# A nanobody against a GntR-family regulator from Rhodopirellula

The target is a probable GntR-family transcription regulator from Rhodopirellula. The nanobody is modelled on a largely polar site, formed by two short loops and the helices that adjoin them.

Target sequence: MTPGRHQVETHASRAYHHLRQKLISGEFKPGTRLLYGPIGKEIGVSATPVREAAGQLATEGMVELVPQIGAVVRSINEPEVQELYEVRNLIEPFASARASERSTSEDIQLIAKEYNTMRELVERQKQTNSPEESQEIAYQFNQADHNFHLRIVEATGNHTLVRTSTQSNILTRVFGIWMHRQGADVMENTCNEHEKIFTAIQNGNAEAAHEAASNHILKGLQLSLQSFREV

Starting nanobody: QVQLVESGGGLVQAGGSLRLSCAASGSIFSIKRMGWYRQAPGKQREVVATSSRGGLTLYADSVKGRFTISRDNDKNTVDLQMNNLKPEDTADYYCRAVAELKGRLPTAYWGQGTQVTVSS

In silico complex, binder last:
Amino acid sequence: MTPGRHQVETHASRAYHHLRQKLISGEFKPGTRLLYGPIGKEIGVSATPVREAAGQLATEGMVELVPQIGAVVRSINEPEVQELYEVRNLIEPFASARASERSTSEDIQLIAKEYNTMRELVERQKQTNSPEESQEIAYQFNQADHNFHLRIVEATGNHTLVRTSTQSNILTRVFGIWMHRQGADVMENTCNEHEKIFTAIQNGNAEAAHEAASNHILKGLQLSLQSFREV
Amino acid sequence: QVQLVESGGGLVQAGGSLRLSCAASGSIFSIKRMGWYRQAPGKQREVVATSSRGGLTLYADSVKGRFTISRDNDKNTVDLQMNNLKPEDTADYYCRAVAELKGRLPTAYWGQGTQVTVSS
Repeated sequence: MTPGRHQVETHASRAYHHLRQKLISGEFKPGTRLLYGPIGKEIGVSATPVREAAGQLATEGMVELVPQIGAVVRSINEPEVQELYEVRNLIEPFASARASERSTSEDIQLIAKEYNTMRELVERQKQTNSPEESQEIAYQFNQADHNFHLRIVEATGNHTLVRTSTQSNILTRVFGIWMHRQGADVMENTCNEHEKIFTAIQNGNAEAAHEAASNHILKGLQLSLQSFREV
Repeated sequence: QVQLVESGGGLVQAGGSLRLSCAASGSIFSIKRMGWYRQAPGKQREVVATSSRGGLTLYADSVKGRFTISRDNDKNTVDLQMNNLKPEDTADYYCRAVAELKGRLPTAYWGQGTQVTVSS
């Protein structure tokens, strides 16, 4: 859910948010064909608004419309991962520094919620032996991770920055989900990095927030590239 | 321009109390949040307590139950009542406001700080 947004949802808007959520979480993997009928049944709408939502996602670069097949979740290659992380490294350290200067107590609480959710998921991931539960925890972690960064950008009060950064952040998640399936230790390292960002924001330290966010983005890139280069 | 002026620091015995006060002045359109931060010798600056315009207060765990923040939106002041003070509360205390000037995005403004020393 995007904070600060109020609207009456149409069937197409509901379908769009549903599809987008599954892309962000990683439930729709690269190469997956989006089946409009079954998706429509899942959320209580016909296939038509689902097709419209898929079209919007295609213009946003998250899916590809393939003749005779339909909408397919787009794959990413190693150079594109590097390009997306460059964009993130321009935007997110700046946003973290501005959030440290501009955040309200309410903004801080929203960021804290996502951070705490991720910490809880790490503990659950350490305790599970079920591959199915482990995958569900990873989906929830990816969603909370996206929300954490989104809350920080929103805390800048710069609505243009929110719009600009949201697409690049989503694309990284859609394409980077493979790297985040590595289990509790990778998730815990991510939380340790998030803690440095969050603490700097709480303390109003713009320089520390910028540095922590930049280091986090660079480590995320290294992990993603390592995944492409293994086996 | 926004100016923050702190007062109320000083030397106090452990278990004692102090009240810090801060007033913001200048061409302010709105103040979204005011609060107190502290920096002990050799340590990084940390948040102590904040109050948003809507009344939401947040406290560091180390001061919960002992410190109370209060804010007067009409006067643009924020006070910090510090009770049951401990030697580890010794630090420079800084007032901070997240404020918006007309036609500008909000940003943080800092006071010069006031010293609090808690002797054991």

The site comprises target residues Ser100 to Glu106, Ile108, Gln109, and Gln202 to Asn205. Numbering runs sequentially along each chain and follows no antibody scheme. All structures and outcomes here come from a computer model of the interface, so binding is predicted rather than measured. Each design is built from and compared with the working design, the best so far, beginning with the starting nanobody.

## The CDR loops along the target's Glu101 to Gln109

The first design has valine in place of Ala108, in CDR3, and is strongly disfavored by the calculation. The alanine rests against target Glu101, and their backbones share a hydrogen bond. With valine, the model cannot place the nanobody reliably. A branched side chain may be hard to accommodate where the chains run so close.

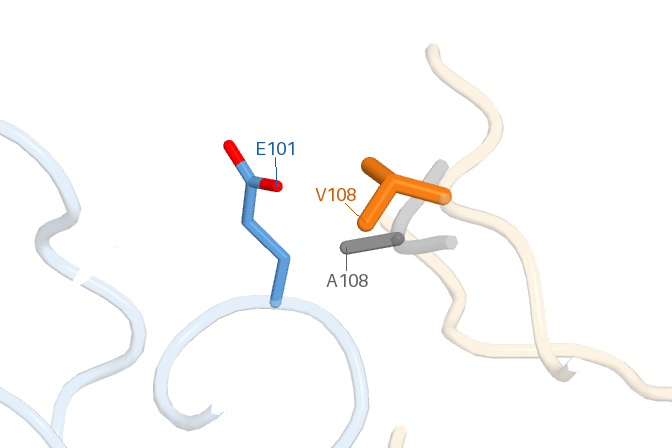
Valine (orange) in place of binder Ala108 (gray), with target Glu101 (blue). Here and below, any dashes link polar atoms that lie close in one sampled model; the text counts only contacts that most of the models share.

Isoleucine in place of both Arg33 in CDR1 and Leu58 in CDR2 brings a large predicted loss. The arginine hydrogen-bonds to target Ser103 and lies against Thr104 and Ser105, while the leucine covers target Ser105 and Ile108. No dependable complex emerges for the variant. Lost hydrogen bonding or altered shape could be responsible, and the substitutions cannot be judged separately.

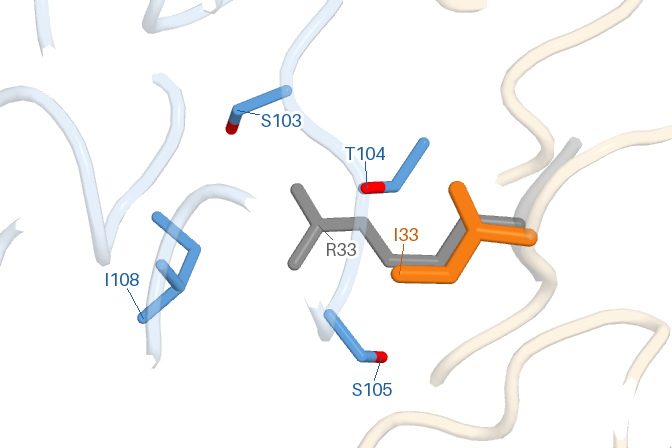
Isoleucine in place of binder Arg33, with target Ser103, Thr104, Ser105 and Ile108.

With threonine in place of Leu56, in CDR2, the nanobody scores above the working design. Leucine touches target Ser105, Glu106 and Gln109. Threonine gives up Gln109, keeps the other contacts and adds a hydrogen bond to Glu106. A small hydroxyl-bearing side chain plausibly suits this polar surface better than a hydrocarbon does. Thr56 is carried forward.

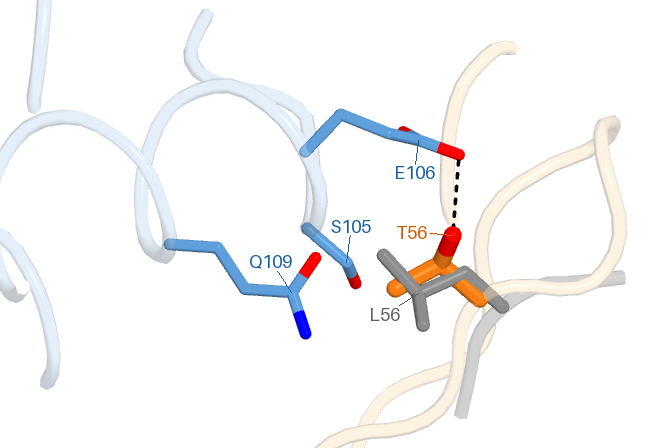
Threonine in place of binder Leu56, with target Ser105, Glu106 and Gln109.

Proline in place of Ala108 scores about level with the working design. It still rests on target Glu101 but, having no amide hydrogen, forfeits the backbone hydrogen bond. Nearby, binder Pro106 trades its backbone bond to target Arg102 for packing against that residue. These bonds appear dispensable, or perhaps packing and ring rigidity compensate. Alanine stays.

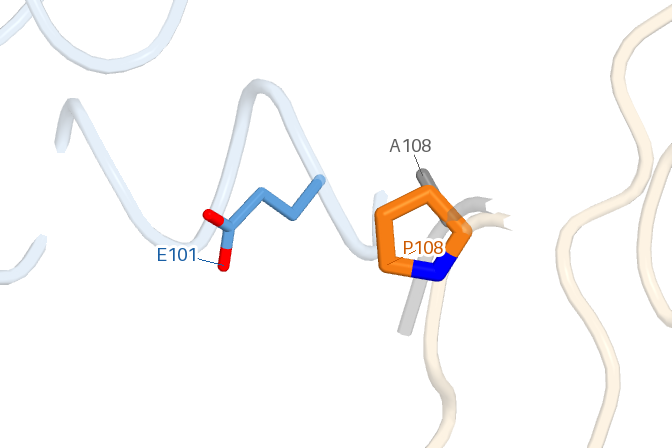
Proline in place of binder Ala108, beside target Glu101.

Tryptophan in place of Arg33 produces a large predicted loss. In the working design, the arginine hydrogen-bonds to target Ser103 and Ser105 and leans on Thr104. The variant has no trustworthy docked arrangement, possibly because a broad, rigid indole cannot follow the path of a flexible arginine.

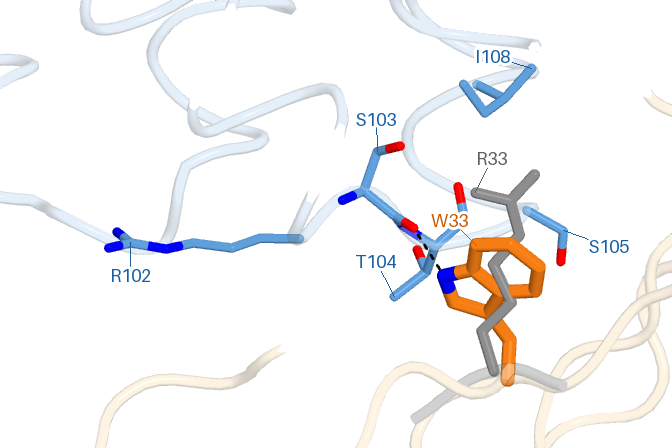
Tryptophan in place of binder Arg33, with target Arg102 to Ser105 and Ile108.

Glycine in place of Ser51, in CDR2, leaves the prediction essentially unchanged. Either residue only grazes target Ser105, which suggests that the side chain contributes little to recognition. The working design keeps its serine.

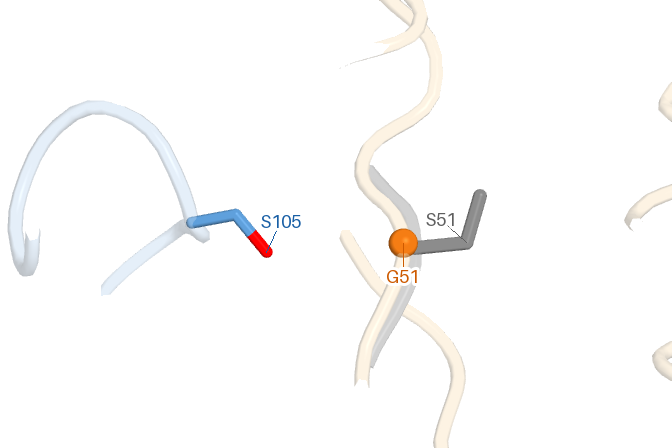
Glycine in place of binder Ser51, near target Ser105.

## The target backbone at Ser100 and Ser105

A design with tyrosine in place of Arg96, in CDR3, scores far below the working design. The arginine donates a hydrogen bond to the backbone of target Ser100, at the end of a helix, where exposed carbonyls generally welcome positive charge. Tyrosine leaves the nanobody's placement uncertain. Its neutral ring probably cannot reproduce that interaction.

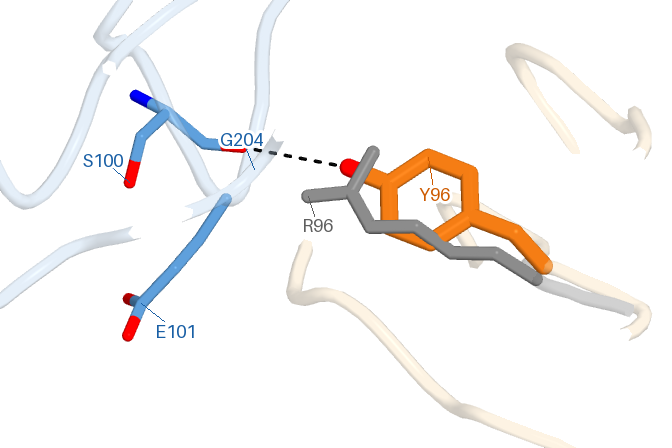
Tyrosine in place of binder Arg96, with target Ser100, Glu101 and Gly204.

Lysine in place of Arg96, together with tyrosine in place of Leu105, also in CDR3, is heavily disfavored. The original residues bond to the target's Ser100 backbone and pack against its Arg102, respectively, and the model settles on no reliable complex for their replacements. Lysine keeps the charge but lacks arginine's reach and flat guanidinium group. That may matter, although the bulkier tyrosine could equally be the cause.

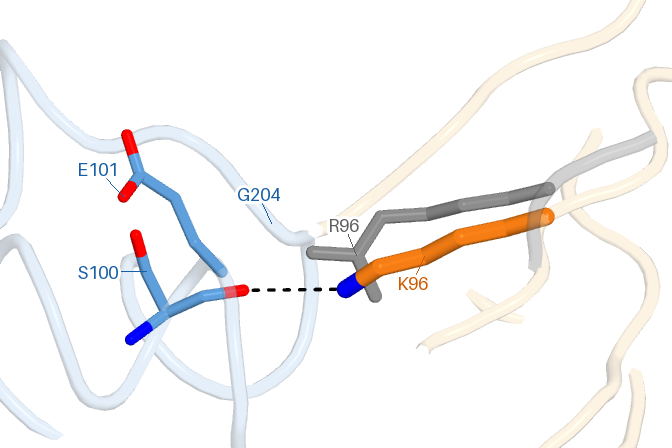
Lysine in place of binder Arg96, with target Ser100, Glu101 and Gly204.

Leucine in place of Ser52, in CDR2, gives a large predicted loss. The serine hydrogen-bonds to target Ser105, including its backbone, and to Glu106. Leucine merely presses against target Thr104 and Ser105, and the nanobody shifts. Binder Arg33 leaves target Thr104 and bonds to the backbones of Ser100 and Ile201, while binder Arg53 meets Thr104. Framework residues Tyr37 and Val47 lose their packing on target Asn203 and Gln202, respectively. Replacing a small polar anchor with a larger hydrocarbon thus seems to disturb even distant contacts.

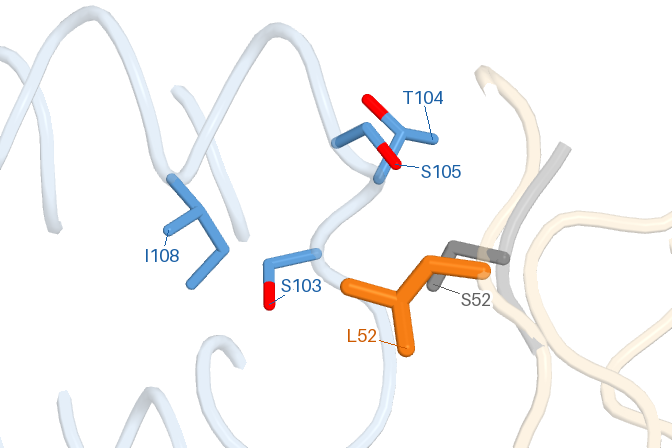
Leucine in place of binder Ser52, with the old binder laid onto the new pose and target Ser103, Thr104, Ser105 and Ile108 shown.

## CDR3 against the target's Glu101 and Arg102

Isoleucine in place of Val98 scores below the working design. Valine packs against target Arg102. Isoleucine reaches Glu101 as well, and binder Arg33 gains packing against target Ser105. The contacts do not explain the loss, but they show that touching more of the target need not improve a design.

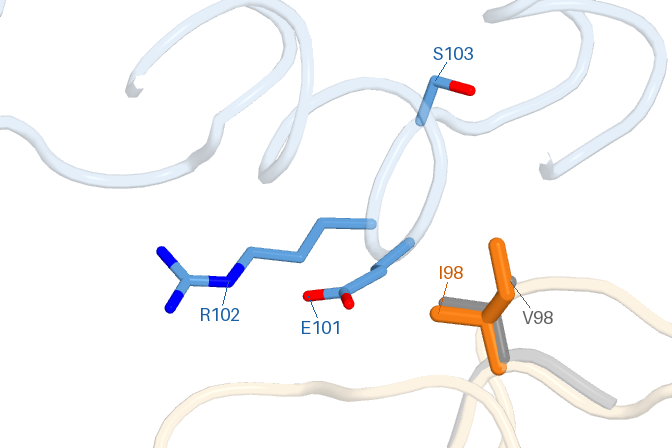
Isoleucine in place of binder Val98, with target Glu101, Arg102 and Ser103.

The calculation is about neutral toward glycine in place of Ala108. The backbone hydrogen bond with target Glu101 survives, while the packing disappears along with the methyl group. Taken with proline and valine, this suggests that the position needs little from its side chain but tolerates branching poorly. Alanine is retained.

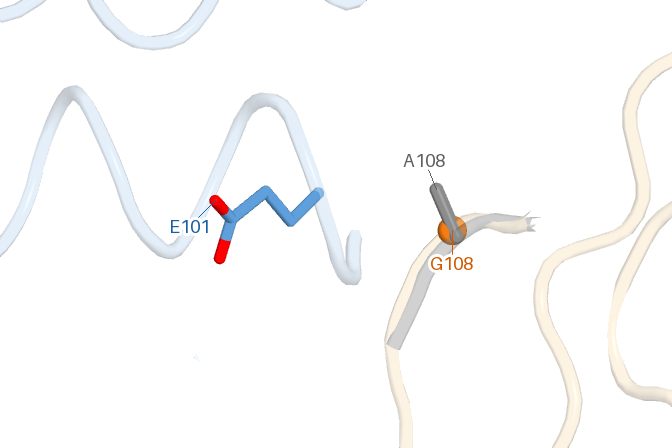
Glycine in place of binder Ala108, beside target Glu101.

## CDR2 on the target helix from Ser105 to Gln109

Tyrosine in place of Thr56 is strongly disfavored by the calculation. Threonine fits against target Ser105 and Glu106 and hydrogen-bonds to the latter, whereas the variant cannot be positioned with confidence. Tyrosine also has a hydroxyl, but holds it much farther from the backbone. As the comparison with leucine suggests, compactness may matter alongside polarity.

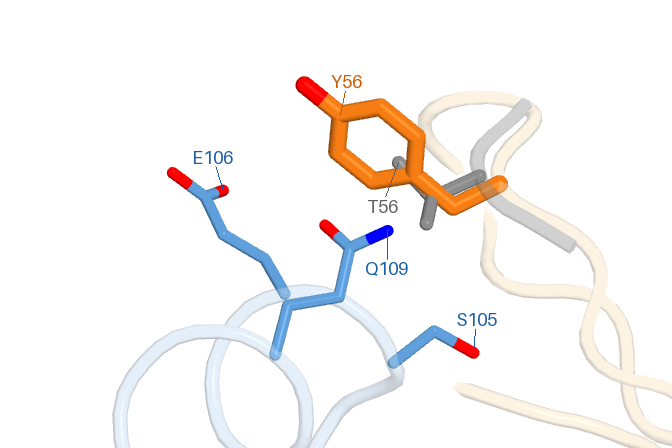
Tyrosine in place of binder Thr56, with target Ser105, Glu106 and Gln109.

With serine in place of Leu58, the predicted loss is again large. Leucine spans target Ser105, Ile108 and Gln109, supplying a hydrophobic partner for Ile108 in an otherwise polar site. No convincing complex is found with serine, which is probably too short and polar to cover this patch.

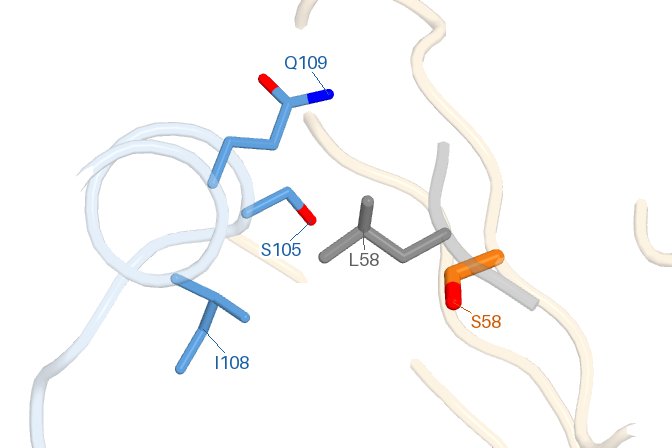
Serine in place of binder Leu58, with target Ser105, Ile108 and Gln109.

## Around the target's Ser103–Thr104 loop

Threonine in place of Arg33, combined with aspartate in place of Pro106 in CDR3, yields a predicted gain. The arginine's bonds to target Ser103 and Ser105 and its contact with Thr104 give way to a hydrogen bond from threonine to the Ser105 backbone. The aspartate preserves proline's backbone bond to target Arg102 and also packs against that residue, whose opposite charge may help. Neither substitution can be credited alone, but arginine is evidently replaceable at position 33 in this setting. Both enter the working design.

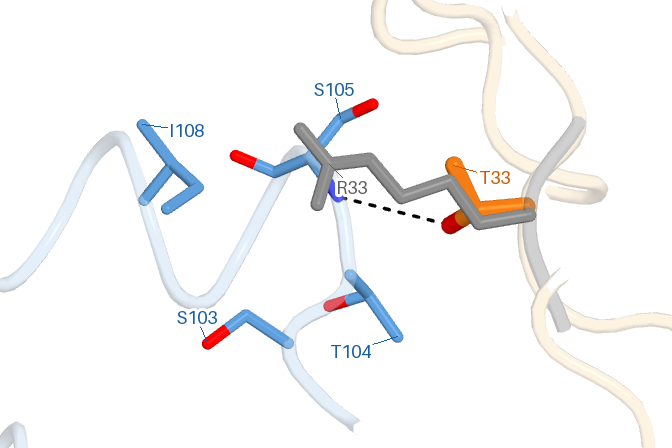
Threonine in place of binder Arg33, with target Ser103, Thr104, Ser105 and Ile108.

Aspartate in place of Ser52 is favored by the calculation. Like serine, it hydrogen-bonds to target Ser105 and its backbone. It now also bonds to the backbone of target Glu106 and packs against Thr104 and Ser105. Elsewhere, binder Thr33 gains contact with target Thr104, and binder Thr56 loses its hydrogen bond to target Glu106. A carboxylate is well suited to the exposed amide groups at the start of a helix. This capping may outweigh both the lost bond and the repulsion from the nearby Glu106 side chain. Asp52 is kept.

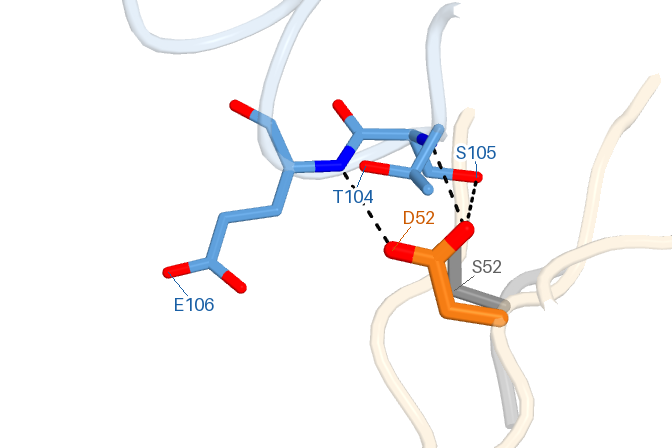
Aspartate in place of binder Ser52, with target Thr104, Ser105 and Glu106.

## The interface as a whole

The best design carries Thr33, Asp52, Thr56 and Asp106. It scores far above the starting nanobody, and its interface is predicted with confidence.

Final nanobody: QVQLVESGGGLVQAGGSLRLSCAASGSIFSIKTMGWYRQAPGKQREVVATSDRGGTTLYADSVKGRFTISRDNDKNTVDLQMNNLKPEDTADYYCRAVAELKGRLDTAYWGQGTQVTVSS

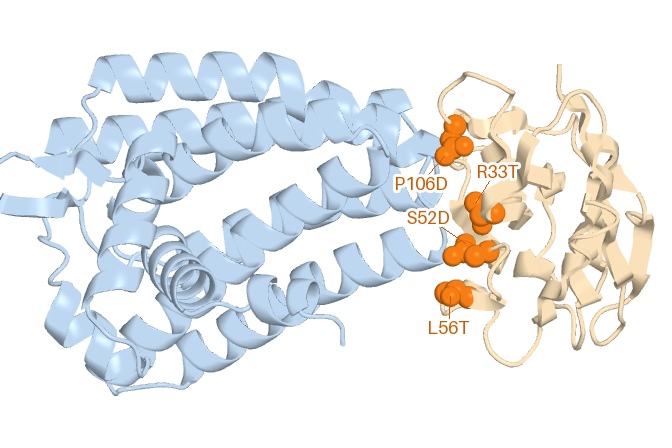
The whole final complex, with the target pale blue, the binder pale orange and the side chains that differ from the start as orange spheres.

The predictions favor compact polar side chains around the target's Thr104 to Glu106: a hydrogen-bond acceptor, best aspartate, at binder position 52, and threonine at 56. Threonine at 33 is favored in combination with aspartate at 106, which faces target Arg102. The predictions also favor keeping binder Arg96 for the target's Ser100 backbone, Leu58 over target Ile108, and Val98 against target Arg102. Binder Leu105 adds packing on that arginine, and framework Tyr37 and Val47 meet target Asn203 and Gln202, though none of these is varied on its own.

Binder position 51 accepts serine or glycine, and 108 accepts alanine, glycine or proline. The calculation disfavors large aromatics at 33, 56 and 96, leucine at 52, serine at 58, and added branched bulk at 98 and 108. Overall, the predicted preference is for a binder that satisfies this target's exposed backbone groups and covers its small hydrophobic patch without crowding the surface.